# A minibinder for a Stenotrophomonas HEPN domain

The target is a HEPN domain-containing protein from Stenotrophomonas, possibly just one domain of it. The site is mostly helical, spanning target residues 83 to 91 and 113 to 125, with one nearby loop.

Target sequence: MSITEDDLLAYAKALAANDAEECQLRSSMSRSYYAAFHALLPLVEQLPPSAKCRGREVTHVEVTERLVEWKVDNVCPDLLSFRDVKARAQRAMDTARGKRVIADYRLSNEVTYSDAVGQIHRVEQVIRAARTLVGVVQAGQDAATG

Starting binder, 82 residues: SLFARFSPEAREALRGLHAEIERRLRTEAESFSVETLYALNELADEIAAIMEDDEAAAEYFAGEELDDASLERFFDRYERLV

Predicted structure:
Amino acid sequence: MSITEDDLLAYAKALAANDAEECQLRSSMSRSYYAAFHALLPLVEQLPPSAKCRGREVTHVEVTERLVEWKVDNVCPDLLSFRDVKARAQRAMDTARGKRVIADYRLSNEVTYSDAVGQIHRVEQVIRAARTLVGVVQAGQDAATG
Amino acid sequence: SLFARFSPEAREALRGLHAEIERRLRTEAESFSVETLYALNELADEIAAIMEDDEAAAEYFAGEELDDASLERFFDRYERLV
């Protein structure tokens, strides 16, 4: 891989200058979203396919569907906080996807500087959550050997 | 449904707050710090999630009491930001 989700996010931030043209802001919205999408792939690929998914490829919708169906076990009280982390990432990702659809496909909708700033923030939350949640999946797999 | 838990008056108040946040984000963004823009967008996103009532919102607000009594928390967050 020649670039990472961090590179995509850095580019998105560079595009979202206060004086940016709307095309730059729309590009920022889209690049931010893809940074989040790629950050989630290592986690989501380890989760079972959603009940609605037939393929092995993770589509935009499948990312959210797998998170919805993943029950972070509450056998351990510490896992309750990971449930909150998952819920926040799930909501933020769903919102980011909708905002990206507007930026990419709804040319008559206005996209502003505040939209791009909000998307970057939303995506940063998703990326942090994804990195945390990969550890939870790995811990669950390790426990299965006992 | 999350939104159905609120009275008609509280629903209108939430719609009004969301609209006011969006208006300020669209027209007054330059008067806010980046951190304030983050927080206003987050608040607007939470209110929008309640109004849209999708699966992600249901899980996000699971275990929270969302009704007329909780309305003040949203307005308090807004007031602290502006």
């Amino acid at each position: 891989m020649s670039i990472t989700e961090d590179d995509l996010l850095a580019y998105a931030k560079a595009l979202a200058a206060n004086d940016a043209e709307e095309c730059q802001l729309r590009s920022s919205m889209s690049r931010s979203y893809y940074a989040a999408f790629h950050a989630l792939l290592p986690l989501v690929e380890q989760l079972p396919p959603s009940a609605k998914c037939r393929g092995r490829e993770v589509t935009h919708v499948e990312v959210t569907e797998r998170l919805v169906e993943w029950k972070v076990d509450n056998v351990c009280p510490d896992l309750l906080s990971f449930r909150d982390v998952k819920a926040r990432a799930q909501r933020a990702m769903d919102t980011a996807r909708g905002k990206r659809v507007i930026a990419d496909y709804r040319l008559s909708n206005e996209v502003t500087y505040s939209d791009a700033v909000g998307q970057i923030h939303r995506v940063e939350q998703v990326i942090r959550a994804a990195r945390t949640l990969v550890g939870v999946v790995q811990a669950g797999q390790d426990a299965a050997t006992g | 449904s999350l939104f159905a838990r609120f009275s008609p008056e509280a629903r209108e108040a939430l719609r009004g707050l969301h609209a006011e946040i969006e208006r300020r984000l669209r027209t007054e963004a330059e008067s806010f710090s980046v951190e304030t823009l983050y927080a206003l967008n987050e608040l607007a996103d939470e209110i929008a999630a309640i109004m849209e009532d999708d699966e992600a919102a249901a899980e996000y607000f699971a275990g929270e009491e969302l009704d007329d009594a909780s309305l003040e928390r949203f307005f308090d967050r807004y007031e602290r930001l502006v």

Every structure and outcome here is computed, not measured. Each round changes the binder and compares it with the template, the best design so far. That begins as the starting binder, which the model cannot place reliably on the target.

## Along the binder's helices

Round 1. With glutamate in place of Arg26, phenylalanine in place of Tyr38 and glycine in place of Glu55, how does the binder fare?

Prediction: worse. The changes lie in helix 1, helix 2 and a loop, but neither design docks convincingly, so contacts offer no explanation.

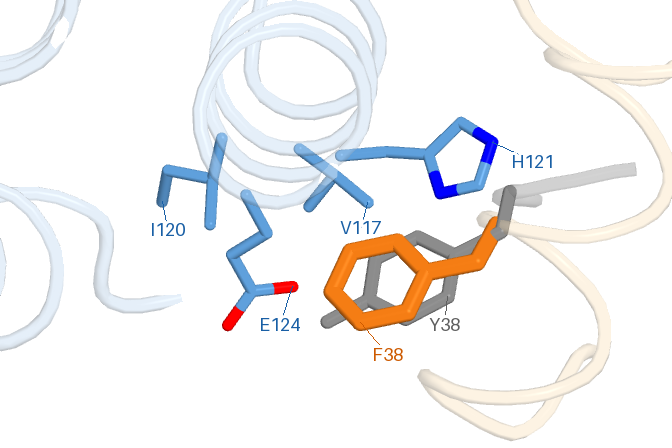
Phenylalanine in place of Tyr38 near target Val117, Ile120 and His121, with the old side chain gray, the new orange and target residues blue. Here and below, any dashes link polar atoms that lie close in one sampled model; the text counts only contacts that most of the models share.

Round 2. Should we expect weaker binding with phenylalanine in place of Leu37, tyrosine in place of Glu42 and lysine in place of Glu59?

Prediction: yes, weaker. Helices 2 and 3 lose two acids, and the placement remains too uncertain to interpret.

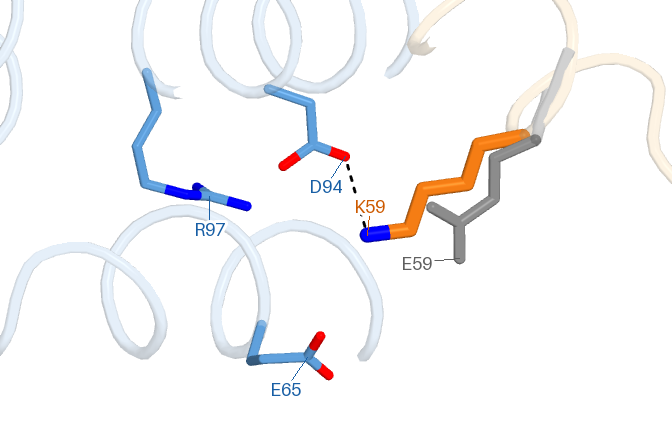
Lysine in place of Glu59 near target Glu65, Asp94 and Arg97, with the old binder overlaid on the new pose.

Round 3. Does threonine in place of Glu30 improve recognition?

Prediction: no, it stays about the same. This helix 1 threonine finds no lasting partner, and the template stands.

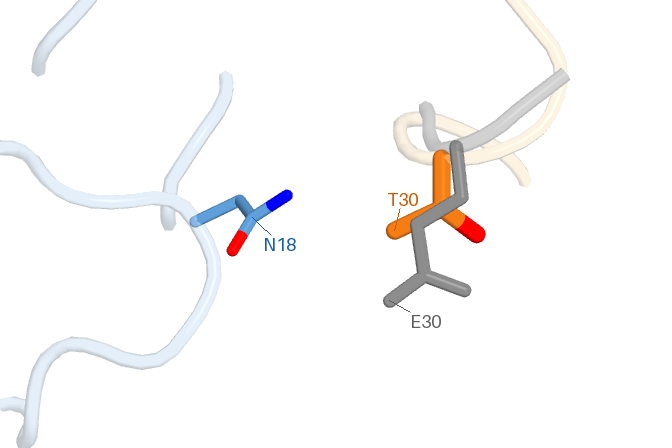
Threonine in place of Glu30, near target Asn18.

Round 4. Does histidine in place of Asn41 at least match the template?

Prediction: yes, and far surpasses it. The binder now has a defined pose. From helix 2, His41 hydrogen-bonds to both the backbone and side chain of target Ser114 and rests on target Gly118. A flat, polar ring plausibly suits the room that glycine leaves. This becomes the template.

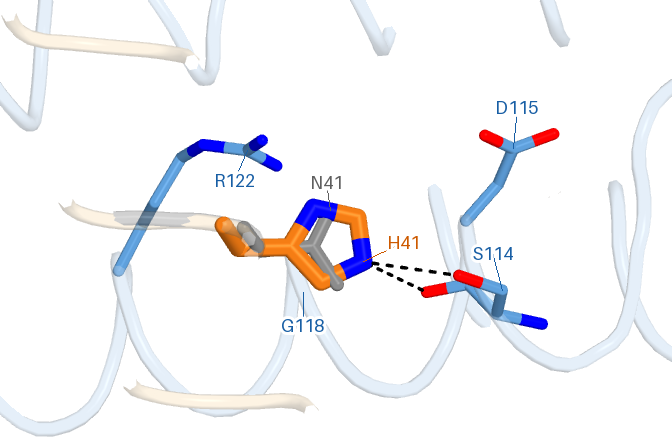
Histidine in place of Asn41, near target Ser114, Gly118 and Arg122.

Round 5. Do asparagine in place of Tyr38, histidine in place of Glu42 and glutamate in place of Tyr60 favour binding?

Prediction: they strongly disfavour it, and the pose becomes unreliable. In the template, Tyr38 covers target Val117 and His121, Glu42 hydrogen-bonds to target Gln125, and Tyr60 lies on target Ala87 and Arg88. Losing two broad rings is probably costly, though no change is tested alone.

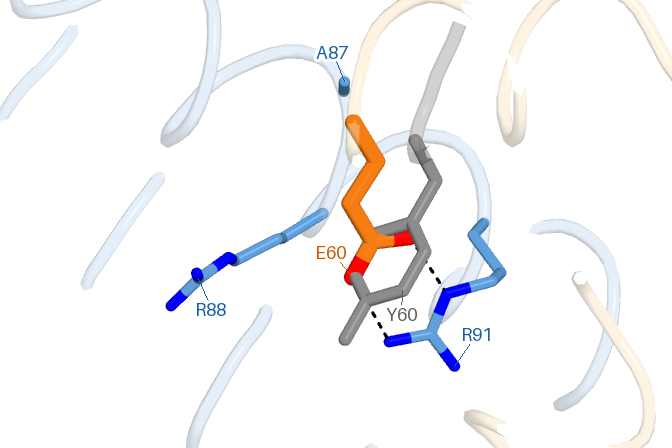
Glutamate in place of Tyr60, near target Ala87, Arg88 and Arg91.

## Helix 3 and its neighbours

Round 6. Does threonine in place of Ala56 raise binding?

Prediction: it does. This helix 3 residue still packs against target Gln90 and Arg91, and now hydrogen-bonds to that arginine. Binder Asp54 also gains a salt bridge to it. Both additions may help, and Thr56 is kept.

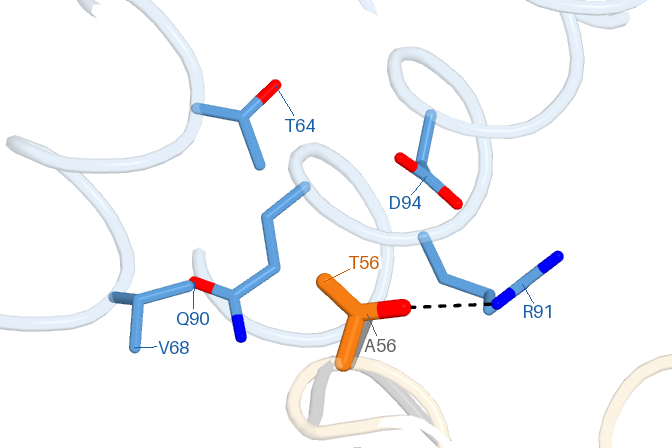
Threonine in place of Ala56, near target Gln90, Arg91 and Asp94.

Round 7. How does the binder fare with glycine in place of Glu30, glutamine in place of Glu42 and glutamate in place of Ala58?

Prediction: better, so all three join the template. Their own contacts hardly differ: position 30 grazes target Asn18, position 42 packs and hydrogen-bonds with target His121, and position 58 has no regular partner.

Elsewhere, binder Ala29 and Leu37 reach target Ser114 and Tyr113 respectively, and binder Tyr60 gains a backbone hydrogen bond with target Arg88. Binder Asp54 escapes the like charge of target Asp94, although Thr56 loses its hydrogen bond and its packing on target Gln90. The binder seems to settle differently.

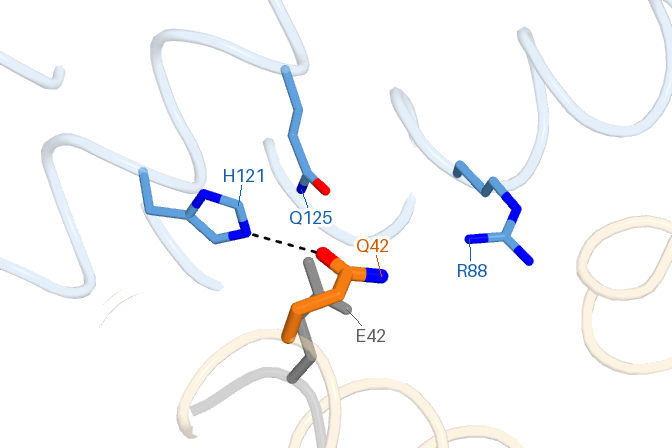
Glutamine in place of Glu42, near target Arg88, His121 and Gln125.

Round 8. Would we anticipate weaker binding with alanine in place of Glu59?

Prediction: yes, much weaker. Either residue only brushes target Arg83, Asp84 and Ala87, but binder Tyr60 slips off target Ala87 and binder Ala62 off target Asp84. The glutamate may help position helix 3.

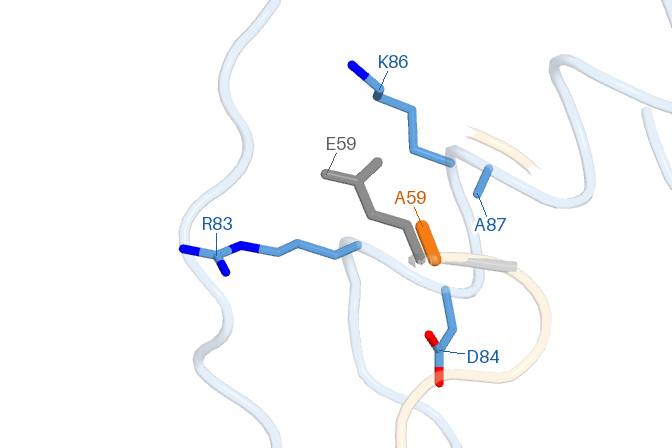
Alanine in place of Glu59, near target Arg83, Asp84, Lys86 and Ala87.

## Helix 2 and the edge of helix 1

Round 9. Does alanine in place of Leu43 improve recognition?

Prediction: no, it worsens sharply, leaving no dependable pose. Leu43 makes no consistent target contact, so it may instead brace helix 2 within the binder's fold.

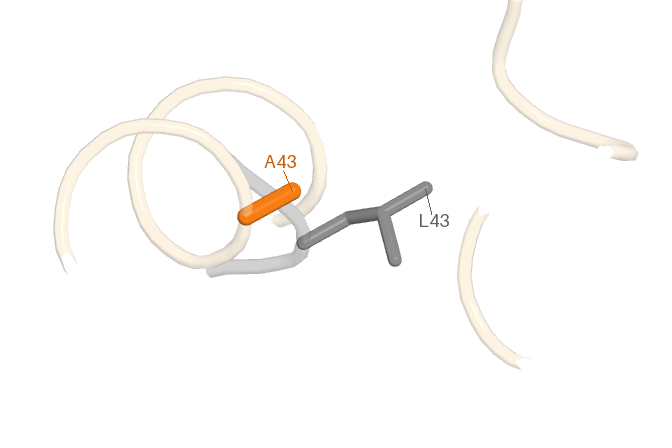
Alanine in place of Leu43, with no target residue close enough to draw.

Round 10. Does asparagine in place of His41 meet the template's standard?

Prediction: no, it falls far short. Asparagine still reaches the backbone of target Ser114 and packs on target Gly118, but misses the serine's side chain. Binder Gln42 also lets go of target His121. Histidine's extra hydrogen bond probably helps seat helix 2.

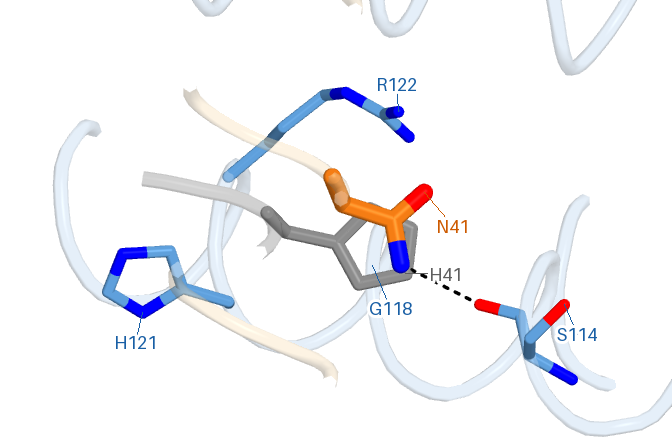
Asparagine in place of His41, near target Ser114, Gly118 and His121.

Round 11. Do tryptophan in place of Tyr38, histidine in place of Gln42 and aspartate in place of Ala48 favour binding?

Prediction: they heavily disfavour it. Trp38 keeps target Val117 and His121 but loses Ile120. His42 gives up the hydrogen bond to target His121, and Asp48 loses alanine's faint touch on target Arg91. The bulkier rings may fit poorly, but blame cannot be apportioned.

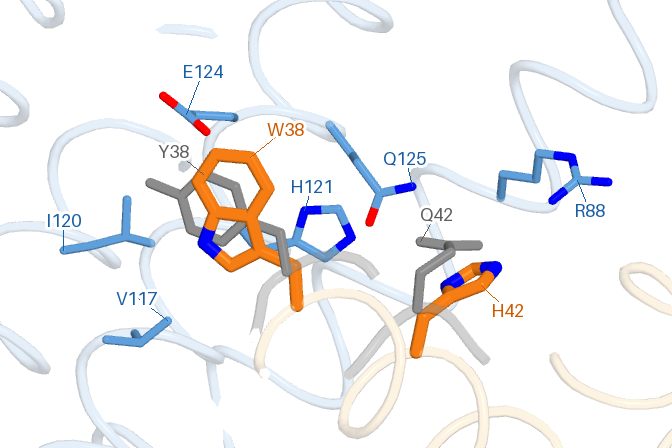
Tryptophan in place of Tyr38 and histidine in place of Gln42, near target Val117, Ile120 and His121.

Round 12. Does glutamate in place of Gly30 raise binding?

Prediction: no, it lowers it greatly. Both residues merely skim target Asn18. Binder Glu59 gains a salt bridge to target Lys86, while binder Ala62 leaves target Asp84. These shifts hardly explain the drop, but this reversal suggests glycine contributed in round 7.

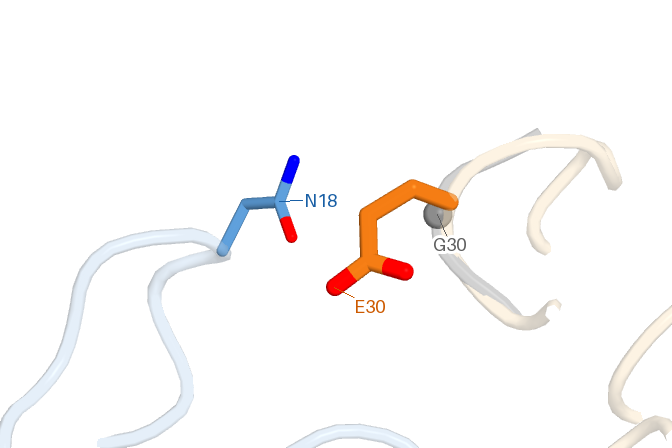
Glutamate in place of Gly30, near target Asn18.

## Loops and helical faces

Round 13. How does the binder fare with asparagine in place of Asp54, phenylalanine in place of Tyr60 and leucine in place of Phe61?

Prediction: far worse. Neutral Asn54, in a loop, forfeits the salt bridge to target Arg91. Phe60 still packs on target Arg88 but loses the backbone hydrogen bond there, along with target Ala87 and Arg91. Leu61 drops a glancing contact with target Arg88. New contacts from binder Asp45 and Thr56 apparently cannot compensate.

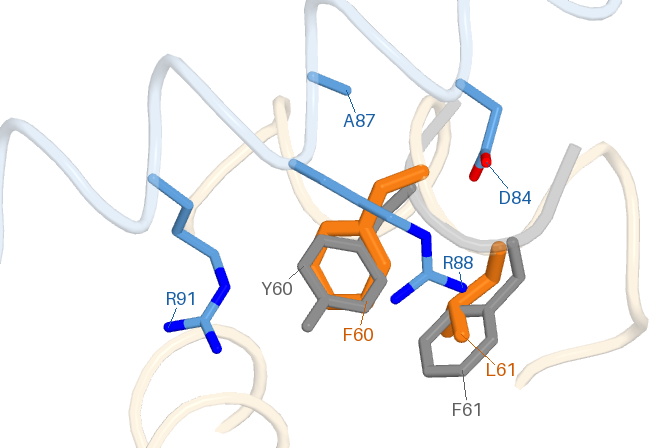
Phenylalanine in place of Tyr60 and leucine in place of Phe61, near target Ala87, Arg88 and Arg91.

Round 14. Should we expect weaker binding with phenylalanine in place of Leu25, phenylalanine in place of Tyr38 and serine in place of Ala49?

Prediction: yes, far weaker, with no trustworthy pose. In the template, Leu25 makes a backbone hydrogen bond with target Ser114, Tyr38 covers target Val117, Ile120 and His121, and Ala49 packs on target Arg91. Added bulk, a missing hydroxyl or new polarity could each be responsible.

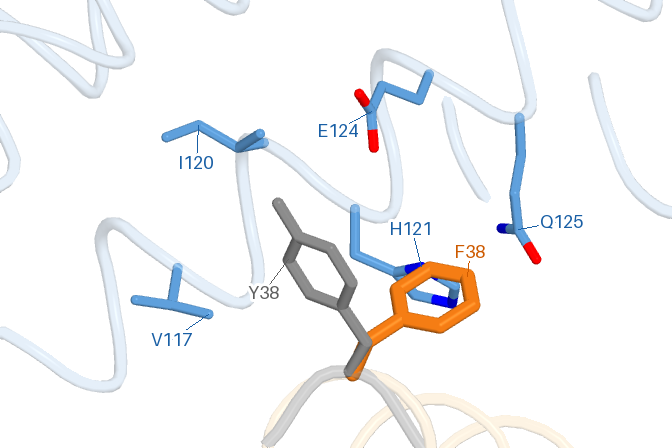
Phenylalanine in place of Tyr38 near target Val117, Ile120 and His121, overlaid on the template's pose.

Round 15. Does isoleucine in place of Leu66 improve recognition?

Prediction: no, it is essentially unaffected. Neither loop residue engages the target steadily, though binder Ala62 loses target Asp84. The template keeps leucine.

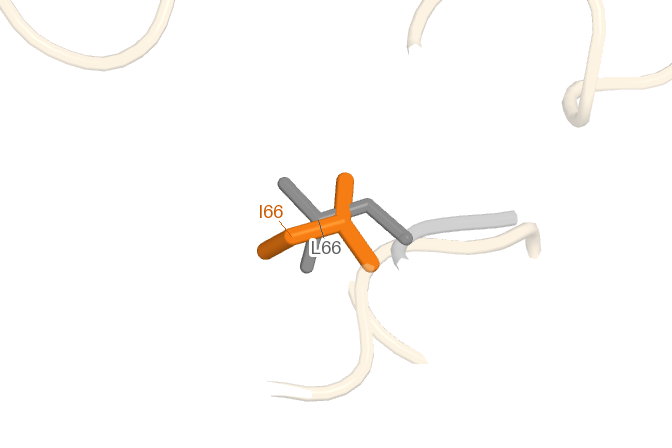
Isoleucine in place of Leu66, with no target residue close enough to draw.

Round 16. With serine in place of Gly30, arginine in place of His41 and glutamate in place of Asp45, does the binder match the template?

Prediction: no, it falls well short and cannot be placed reliably. The changes disturb Gly30 beside target Asn18, His41's hydrogen bonds to target Ser114, and Asp45's salt bridge to target Arg122. The longer side chains may overshoot their partners, though none is isolated.

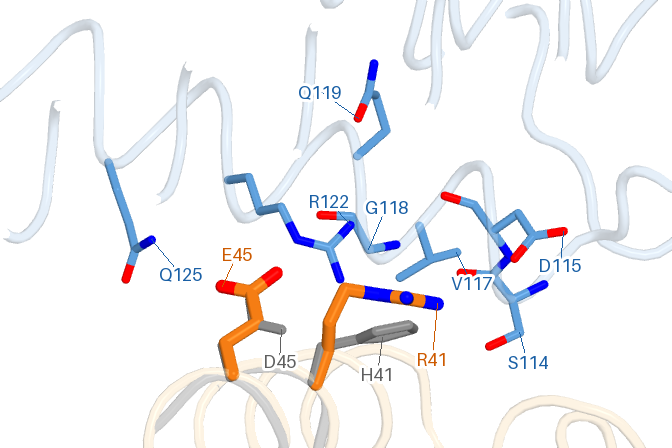
Arginine in place of His41 and glutamate in place of Asp45 near target Ser114, Gly118 and Arg122, overlaid on the template's pose.

Round 17. Does glutamine in place of Ala13 favour or disfavour binding?

Prediction: neither. This helix 1 position has no steady partner either way, though binder Gln42 gains a hydrogen bond to target Gln125. Alanine stays.

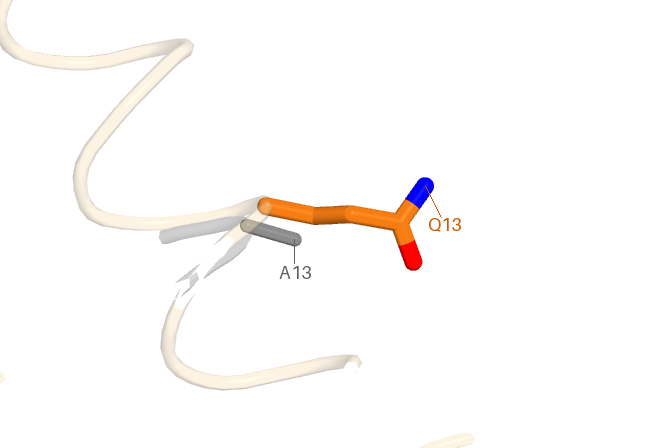
Glutamine in place of Ala13, with no target residue close enough to draw.

## The whole interface

The best design comes from round 7, carrying Gly30, His41, Gln42, Thr56 and Glu58. It has a confidently modelled interface and is predicted to bind far better than the start.

Final sequence: SLFARFSPEAREALRGLHAEIERRLRTEAGSFSVETLYALHQLADEIAAIMEDDETAEEYFAGEELDDASLERFFDRYERLV

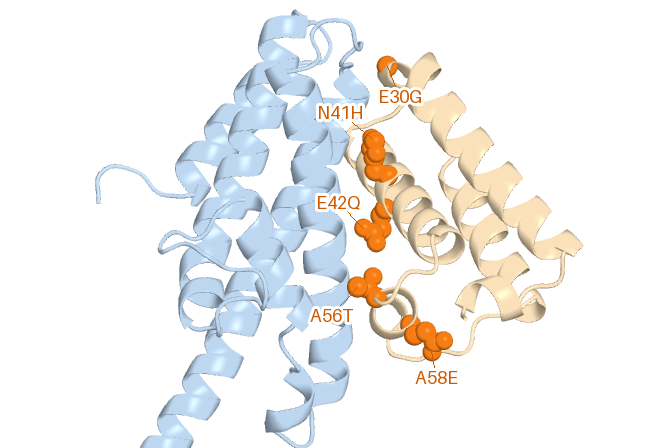
The final complex, with the target pale blue, the binder pale orange and changed side chains as orange spheres.

The predictions favour a binder anchored through helix 2, above all by histidine at 41 against target Ser114 and Gly118. Around it, Leu37 and Tyr38 supply nonpolar and aromatic cover for target Tyr113, Val117, Ile120 and His121, Gln42 hydrogen-bonds to target His121, and Asp45 pairs with target Arg122.

Target Arg91 is met by acids at binder positions 52 and 54 and by small Ala49 and Thr56, while binder Tyr60 spans target Ala87, Arg88 and Arg91.

The predictions also favour keeping the binder's Gly30, Leu43 and Glu59, despite their scant contact. Avoid asparagine at 41, glutamate at 30 and alanine at 43 or 59. Be wary of replacing either interface tyrosine, although that evidence comes only from combined changes.